# Fitting a minibinder to the helices, loops and strands of an acetyltransferase

How does one small protein satisfy charged side chains, aromatic rings and backbone hydrogen-bonding groups all at once? That is the problem posed by this site on an N-acetyltransferase domain-containing protein. Covering nonpolar surface generally pays, but any polar group buried along the way needs a partner to replace the water it loses.

The target sequence: MIRKYTDSDIETIYEIVNDASIAYKGHIPADRWKEPYMPMDELKHEIGEGVVFYCLEEDGEICGVMGVQDVQDVKLIRHAYVRTNRRKGGIGTQLLHYLTNDSEKTILIGTWKDATWAIDFYLKNGFRQVSEEEKNVLLKKYWNIPDRQVETSVVLTNDK

The starting binder, 71 residues long: NPGKTIEDIIDDIIFEILLVLIEIVRKMIKELEKDPESEENKELIKILKYILGTLVMLLQYYNGDPMNFFQ

Co-folded model of the target and the binder:
């Protein structure tokens, strides 16, 4: 079952994000890694900026989370993570389809250039990677991130 | 399982092995954290966290469902 988060879910979202993001340790530039990867104050700030989390529950337990943010004329998919102790079940695919099917707005996704597993996932789900030049324009237009993050990121879209 | 290939079955097995290895490494880190002042333990924890990162990264490939995002 997929449902919108409530305030009581914030601790669980924090756990899942920081559990799954350990995959970045040693696989993104060292200057971009920190522990915890997503501090609680940063998670709450993201929610306050308009990121709305959705949770996939199985047997009363949240096993995956994915955020969506309406920004101008697009939707951003943000902070998508699956628990690393969960048996296989297409959790990320279910969340992505739930949030992107029938969307009137173009969907944009930003991720680490070095997170090839994430890029492969979105490519397999009908997204395409934009050019480096277009990525720089889109990240500056729709995100509020440091230049170092722009340099180390890619953007994917469902736009034709 | 209709539609499962031999490669899908192998991927399922690899995924299950990764889950076990991740649990073992997490237990090792937790045990070492009981003596956080030990310089030997600090170095072992650092190494194990890199190993854990690689195991979790590999889990994403065999899950068929990897996800991540930046700030």
């Amino acid at each position: 079952m997929i449902r919108k988060y409530t305030d009581s879910d914030i601790e669980t979202i924090y756990e899942i994000v920081n559990d799954a993001s350990i995959a970045y340790k040693g696989h993104i530039p060292a200057d971009r890694w920190k522990e915890p990867y997503m501090p609680m104050d940063e998670l709450k700030h993201e929610i306050g900026e308009g990121v709305v989390f959705y949770c996939l529950e199985e047997d009363g337990e949240i096993c995956g989370v994915m955020g969506v943010q309406d920004v101008q004329d697009v939707k951003l998919i943000r902070h998508a993570y699956v628990r690393t102790n969960r048996r296989k079940g297409g959790i990320g695919t279910q969340l992505l389809h739930y949030l992107t099917n029938d969307s009137e707005k173009t969907i944009l996704i930003g991720t680490w250039k070095d997170a090839t597993w994430a890029i492969d996932f979105y490519l397999k789900n009908g997204f395409r990677q934009v050019s480096e030049e277009e990525k720089n324009v889109l990240l500056k237009k729709y995100w509020n991130i440091p230049d170092r993050q722009v340099e180390t990121s890619v953007v994917l879209t469902n736009d034709k | 399982n209709p539609g499962k290939t031999i490669e899908d079955i192998i991927d399922d097995i690899i995924f299950e092995i990764l889950l076990v290895l991740i649990e073992i490494v997490r237990k090792m880190i937790k045990e070492l954290e009981k003596d956080p002042e030990s310089e030997e333990n600090k170095e072992l924890i650092k190494i194990l966290k890199y190993i854990l990162g690689t195991l979790v990264m590999l889990l994403q490939y065999y899950n068929g469902d990897p996800m991540n995002f930046f700030q």

The binder meets the target with two helices and a C-terminal tail. Each candidate is compared with the working design, the best variant so far. All structures and outcomes here are computed predictions, with no experiment behind them.

## The tail and its junction with helix 2

With M67->S and F69->G introduced, predicted affinity rises. In the binder's tail, M67 rests against target Y81; serine keeps that contact and adds packing and a backbone hydrogen bond with target Y24. Glycine at 69 gives up the ring's contact with target Y122, but its backbone now bonds to Y24 and Y81 as well as Y37. Smaller side chains may let the main chain settle closer. Both swaps enter the working design.

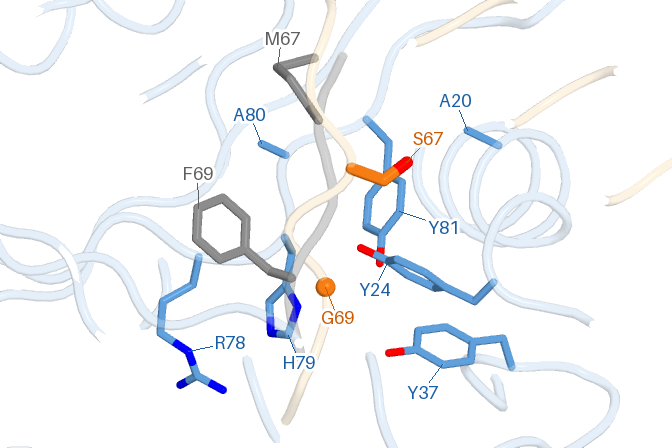
M67->S and F69->G near target Y24, Y37 and Y81, with old side chains in gray, new ones in orange and target residues in blue. These views use one predicted model apiece and draw its polar contacts as dashes; the description keeps to bonds found in a majority of the models.

Due to G64->V and S67->L, the modelled interaction is severely undermined. Beforehand, binder G64 only grazes target F121 and S67 lies against Y24 and Y81; afterward, the binder cannot be placed reliably. Crowding or lost flexibility is plausible, and either swap could be responsible.

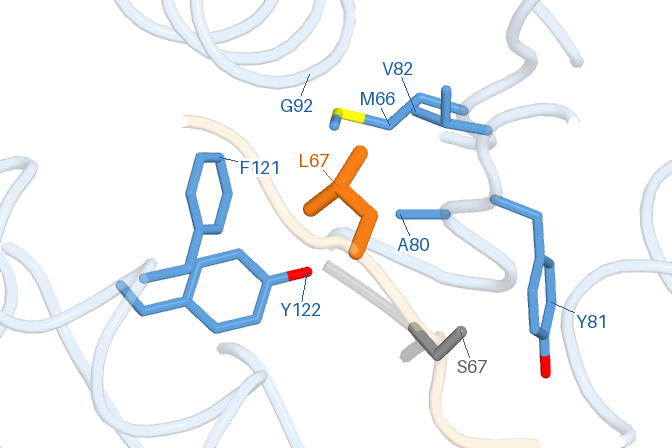
S67->L with target A80, Y81, V82 and F121.

The complex formed by the target and the binder bearing L52->M and G64->F is likely looser than with the working design. Methionine touches target I22 just as leucine does, and the new ring reaches target K124, while binder L19 loses target R86. Both candidates that replace G64 fare poorly, hinting that the junction prefers glycine.

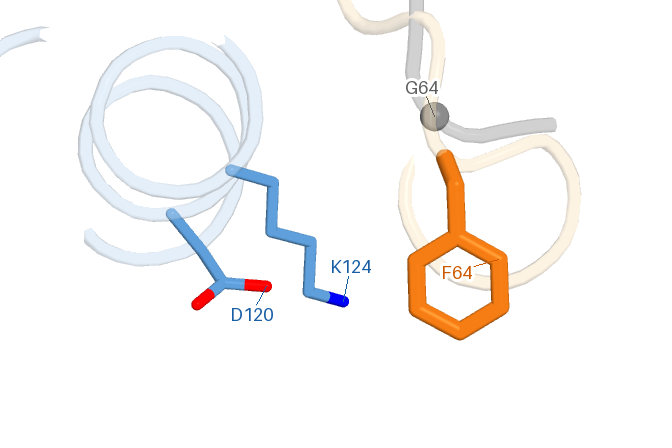
G64->F beside target D120 and K124.

## Charged patches around the tail and helices

With F15->I and F70->K in place, computed affinity goes up. On helix 1, isoleucine touches only R87 of the target's R86–K88 stretch, all of which phenylalanine covers. Binder position 70 leaves the surface around target G110, T111 and W112: the lysine lies along Y37 and M38 and forms a salt bridge with E42, despite the target's positive K34 nearby. Binder Q71 takes over the contact with G110. This rearrangement may explain the gain, though neither swap is tested alone. Both are kept.

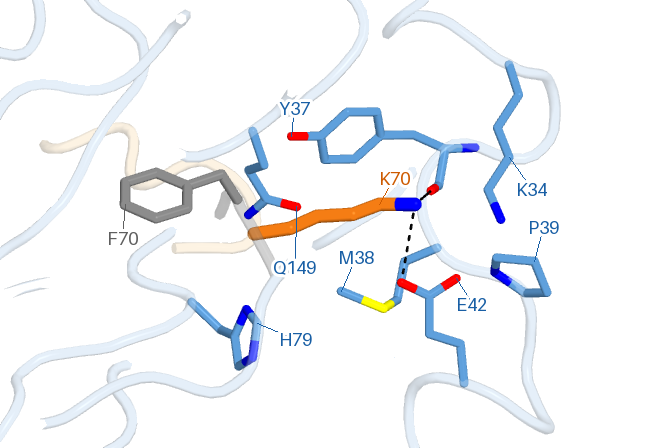
F70->K among target K34, Y37, M38 and E42.

Due to I15->T and K46->E, the predicted interaction is reinforced. Threonine at 15 makes no lasting target contact. On helix 2, K46 hardly meets target K25, a like charge, whereas glutamate forms a salt bridge with it. That attraction plausibly outweighs the closeness of the target's negative E35. Both swaps carry forward.

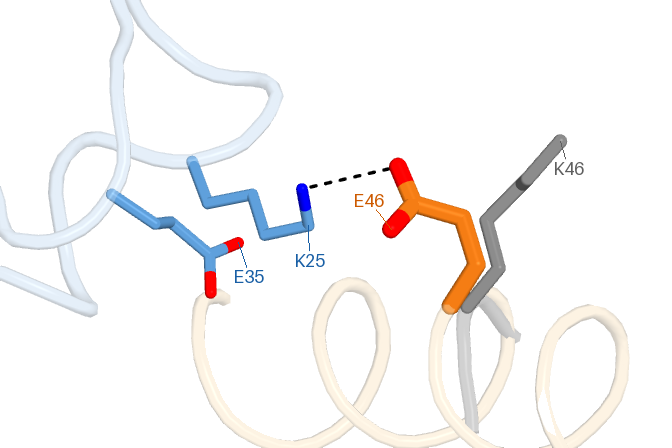
K46->E with target K25 and E35.

A binder bearing E46->Y and D65->L is expected to form a looser complex than the working design. Tyrosine only brushes target K25, so the salt bridge disappears, and binder T54 loses its hydrogen bond to target H27. Leucine at 65 touches target V82, as aspartate does. The lost charge pair is the more obvious suspect.

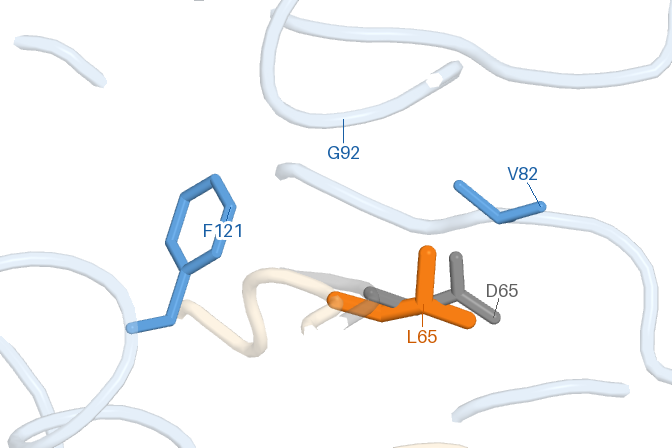
D65->L near target V82, G92 and F121.

## The face of helix 2 and the middle of the tail

With G53->K and M57->K introduced, predicted affinity falls sharply. Binder G53 sits lightly against target I22, A23, K25 and H27, and M57 nestles against A23, H27 and W117. With two lysines, no dependable bound arrangement emerges. Long, charged side chains probably suit this close, partly nonpolar surface badly.

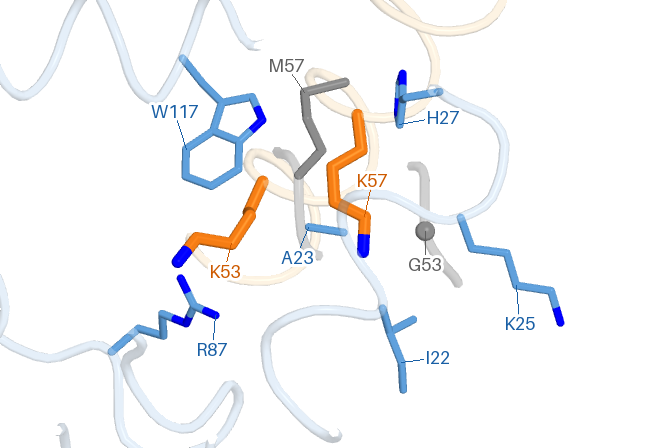
G53->K and M57->K with target I22, A23, K25, H27 and W117.

Owing to L19->F and S67->N, the computed interaction is greatly weakened. Locally, little looks amiss: phenylalanine keeps leucine's contacts with target N85, R86 and R87, and asparagine keeps serine's hydrogen bonds while adding one to the backbone of target A20. Elsewhere, however, binder T54 loses its bond to target H27, and binder N63 its bonds to R86 and K88. The larger side chains may nudge the binder out of position.

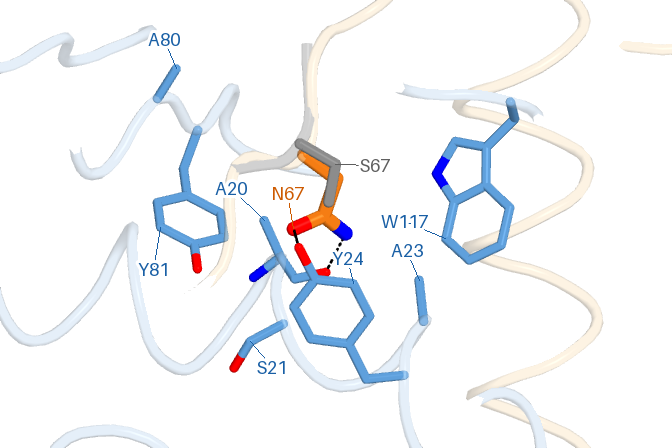
S67->N among target A20, Y24 and Y81.

The complex with a binder bearing Y50->N and D65->Q is predicted to be about as tight as with the working design. Asparagine gives up most of tyrosine's contact with target K25 and G26, while glutamine stays against target V82. Neither the ring at 50 nor the charge at 65 seems essential, unless the two effects cancel. The working design stays as it is.

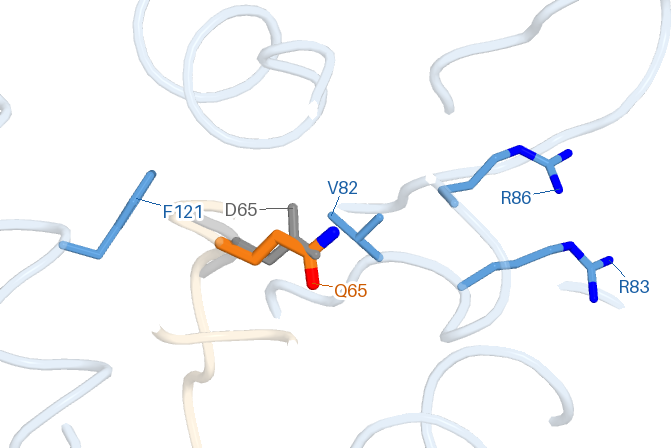
D65->Q near target V82, R83 and R86.

With N68->L and G69->Q in place, modelled affinity drops steeply. The amide of binder N68 hydrogen-bonds to target Y122 and the backbone of I77, which leucine's side chain cannot do. Glutamine at 69 finds new contacts, including target G110 and Y122, but helix 2 loses some of its hold on target H27, W117 and K88. The additions apparently cannot make up for a disturbed polar network.

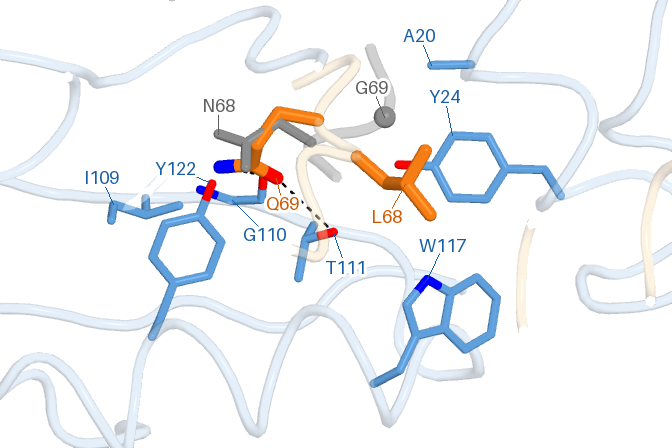
N68->L and G69->Q with target Y24, G110, T111 and Y122.

## Around the target's basic loop, and the tail's tip

Due to Q60->R and N63->D, the predicted interaction is badly undermined. Binder Q60 hydrogen-bonds to target W117 and the backbone of A20; arginine bonds to the backbone of V82 and R83 instead. Aspartate at 63 loses asparagine's bonds to the backbone of target R86 and K88, perhaps because its side chain cannot donate a hydrogen bond. Binder P66 and S67 also shed contacts, although binder D12 gains a salt bridge with target R87.

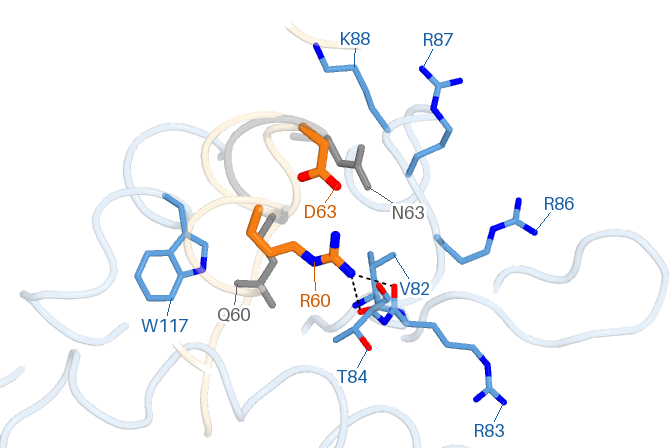
Q60->R and N63->D with target V82, R83, R86, K88 and W117.

A binder carrying L19->Q and Q71->H is expected to hold the target more loosely than the working design does. Glutamine at 19 adds bonds to the backbone of target T84 and R86, and histidine preserves the tail tip's bonds to target R78 and S153. The cost may lie further off, where binder N68 loses its backbone bonds to target A80 and Y81.

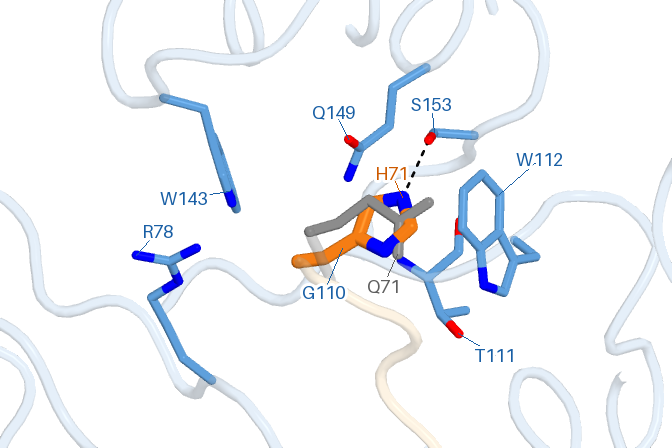
Q71->H among target R78, W112, Q149 and S153.

## Where the two helices meet the target

With R26->Y and L52->K introduced, computed affinity falls. Binder R26 forms a salt bridge with target D19 and a hydrogen bond with T84, whereas tyrosine finds no steady partner. Lysine at 52 picks up D19 and still touches target I22. Rebuilding the charge pair from the other helix seems an incomplete substitute.

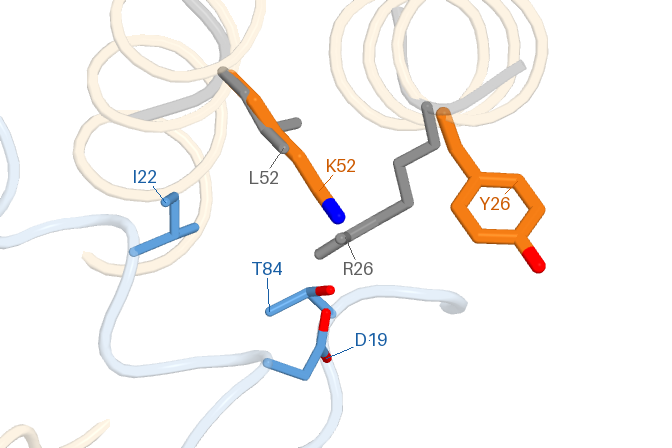
R26->Y and L52->K with target D19, I22 and T84.

Owing to E16->D and N63->F, the modelled interaction is weakened. Aspartate, one carbon shorter than glutamate, loses the salt bridge to target R87. Phenylalanine spreads over target R86 through G89 but cannot make asparagine's hydrogen bonds. Either polar loss could account for the result.

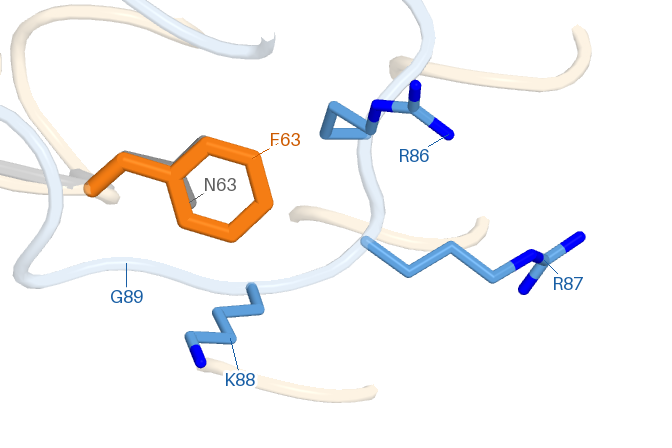
N63->F beside target R86, R87, K88 and G89.

The complex with a binder bearing G53->S and N63->E is predicted to be looser than with the working design. Serine adds hydrogen bonds to target H27 and the nearby backbone, and glutamate trades asparagine's bonds for a salt bridge with target R86. Meanwhile, binder E16 loses target R87 and binder L19 loses N85. Accommodating the new side chains may pull helix 1 away from the loop.

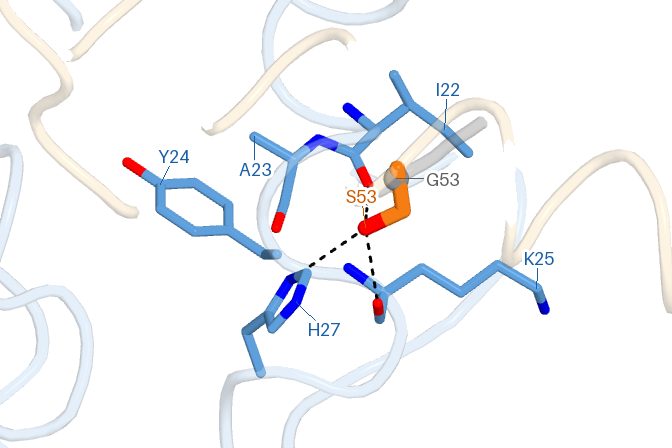
G53->S near target I22, A23, K25 and H27.

With D11->A and G53->K in place, predicted affinity plunges. Binder D11 has no stable target contact to lose, yet the model can no longer settle on a binding position. Since the other candidate with K53 behaves the same way, the likeliest explanation is that lysine does not fit there.

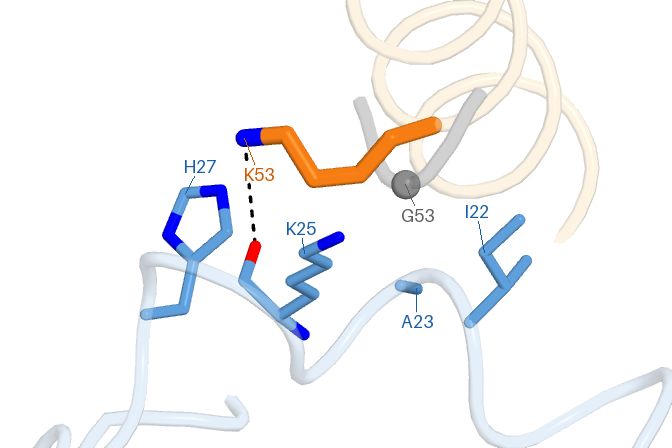
G53->K with target I22, A23, K25 and H27.

## The whole interface

The best design overall is the working design reached with I15->T and K46->E. Relative to the start it carries F15->T, K46->E, M67->S, F69->G and F70->K. Its interface is confidently modelled, and its predicted binding is far better than the starting binder's.

Its sequence: NPGKTIEDIIDDIITEILLVLIEIVRKMIKELEKDPESEENKELIEILKYILGTLVMLLQYYNGDPSNGKQ

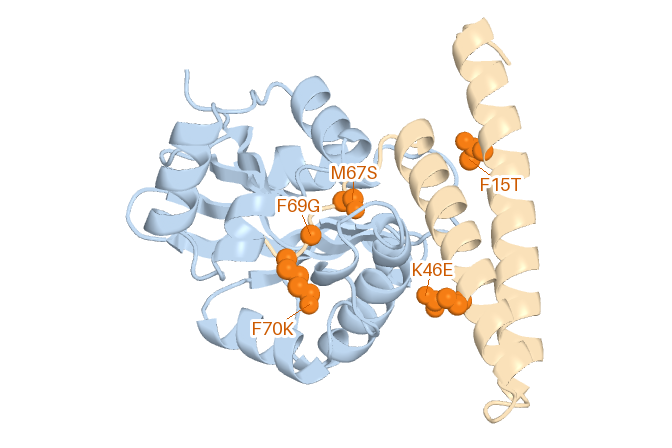
The whole final complex, with the target in pale blue, the binder in pale orange and side chains that differ from the start as orange spheres.

What does this target want? The swaps all come in pairs, so preferences at single positions are inferences. In the binder's tail, the predictions favor small residues at 67 and 69, whose backbones bond to target Y24 and T111, flanking an asparagine at 68 that reaches I77 and Y122. They also favor glycine at 64, lysine at 70 for target E42, and glutamine at 71.

On helix 2, they favor glycine at 53 amid nonpolar L52, V56 and M57, which cover target I22, A23 and W117, along with neutral amides at 60 and 63. Around these, charges are best matched: binder E16 to target R87, binder R26 to target D19, and binder E46 to target K25. Binder positions 15, 50 and 65 look more forgiving.

The predictions argue against bulk at binder positions 53, 64, 67 and 69, against charged or aromatic replacements for N63, and against any new local contact that comes at the price of established hydrogen bonds elsewhere.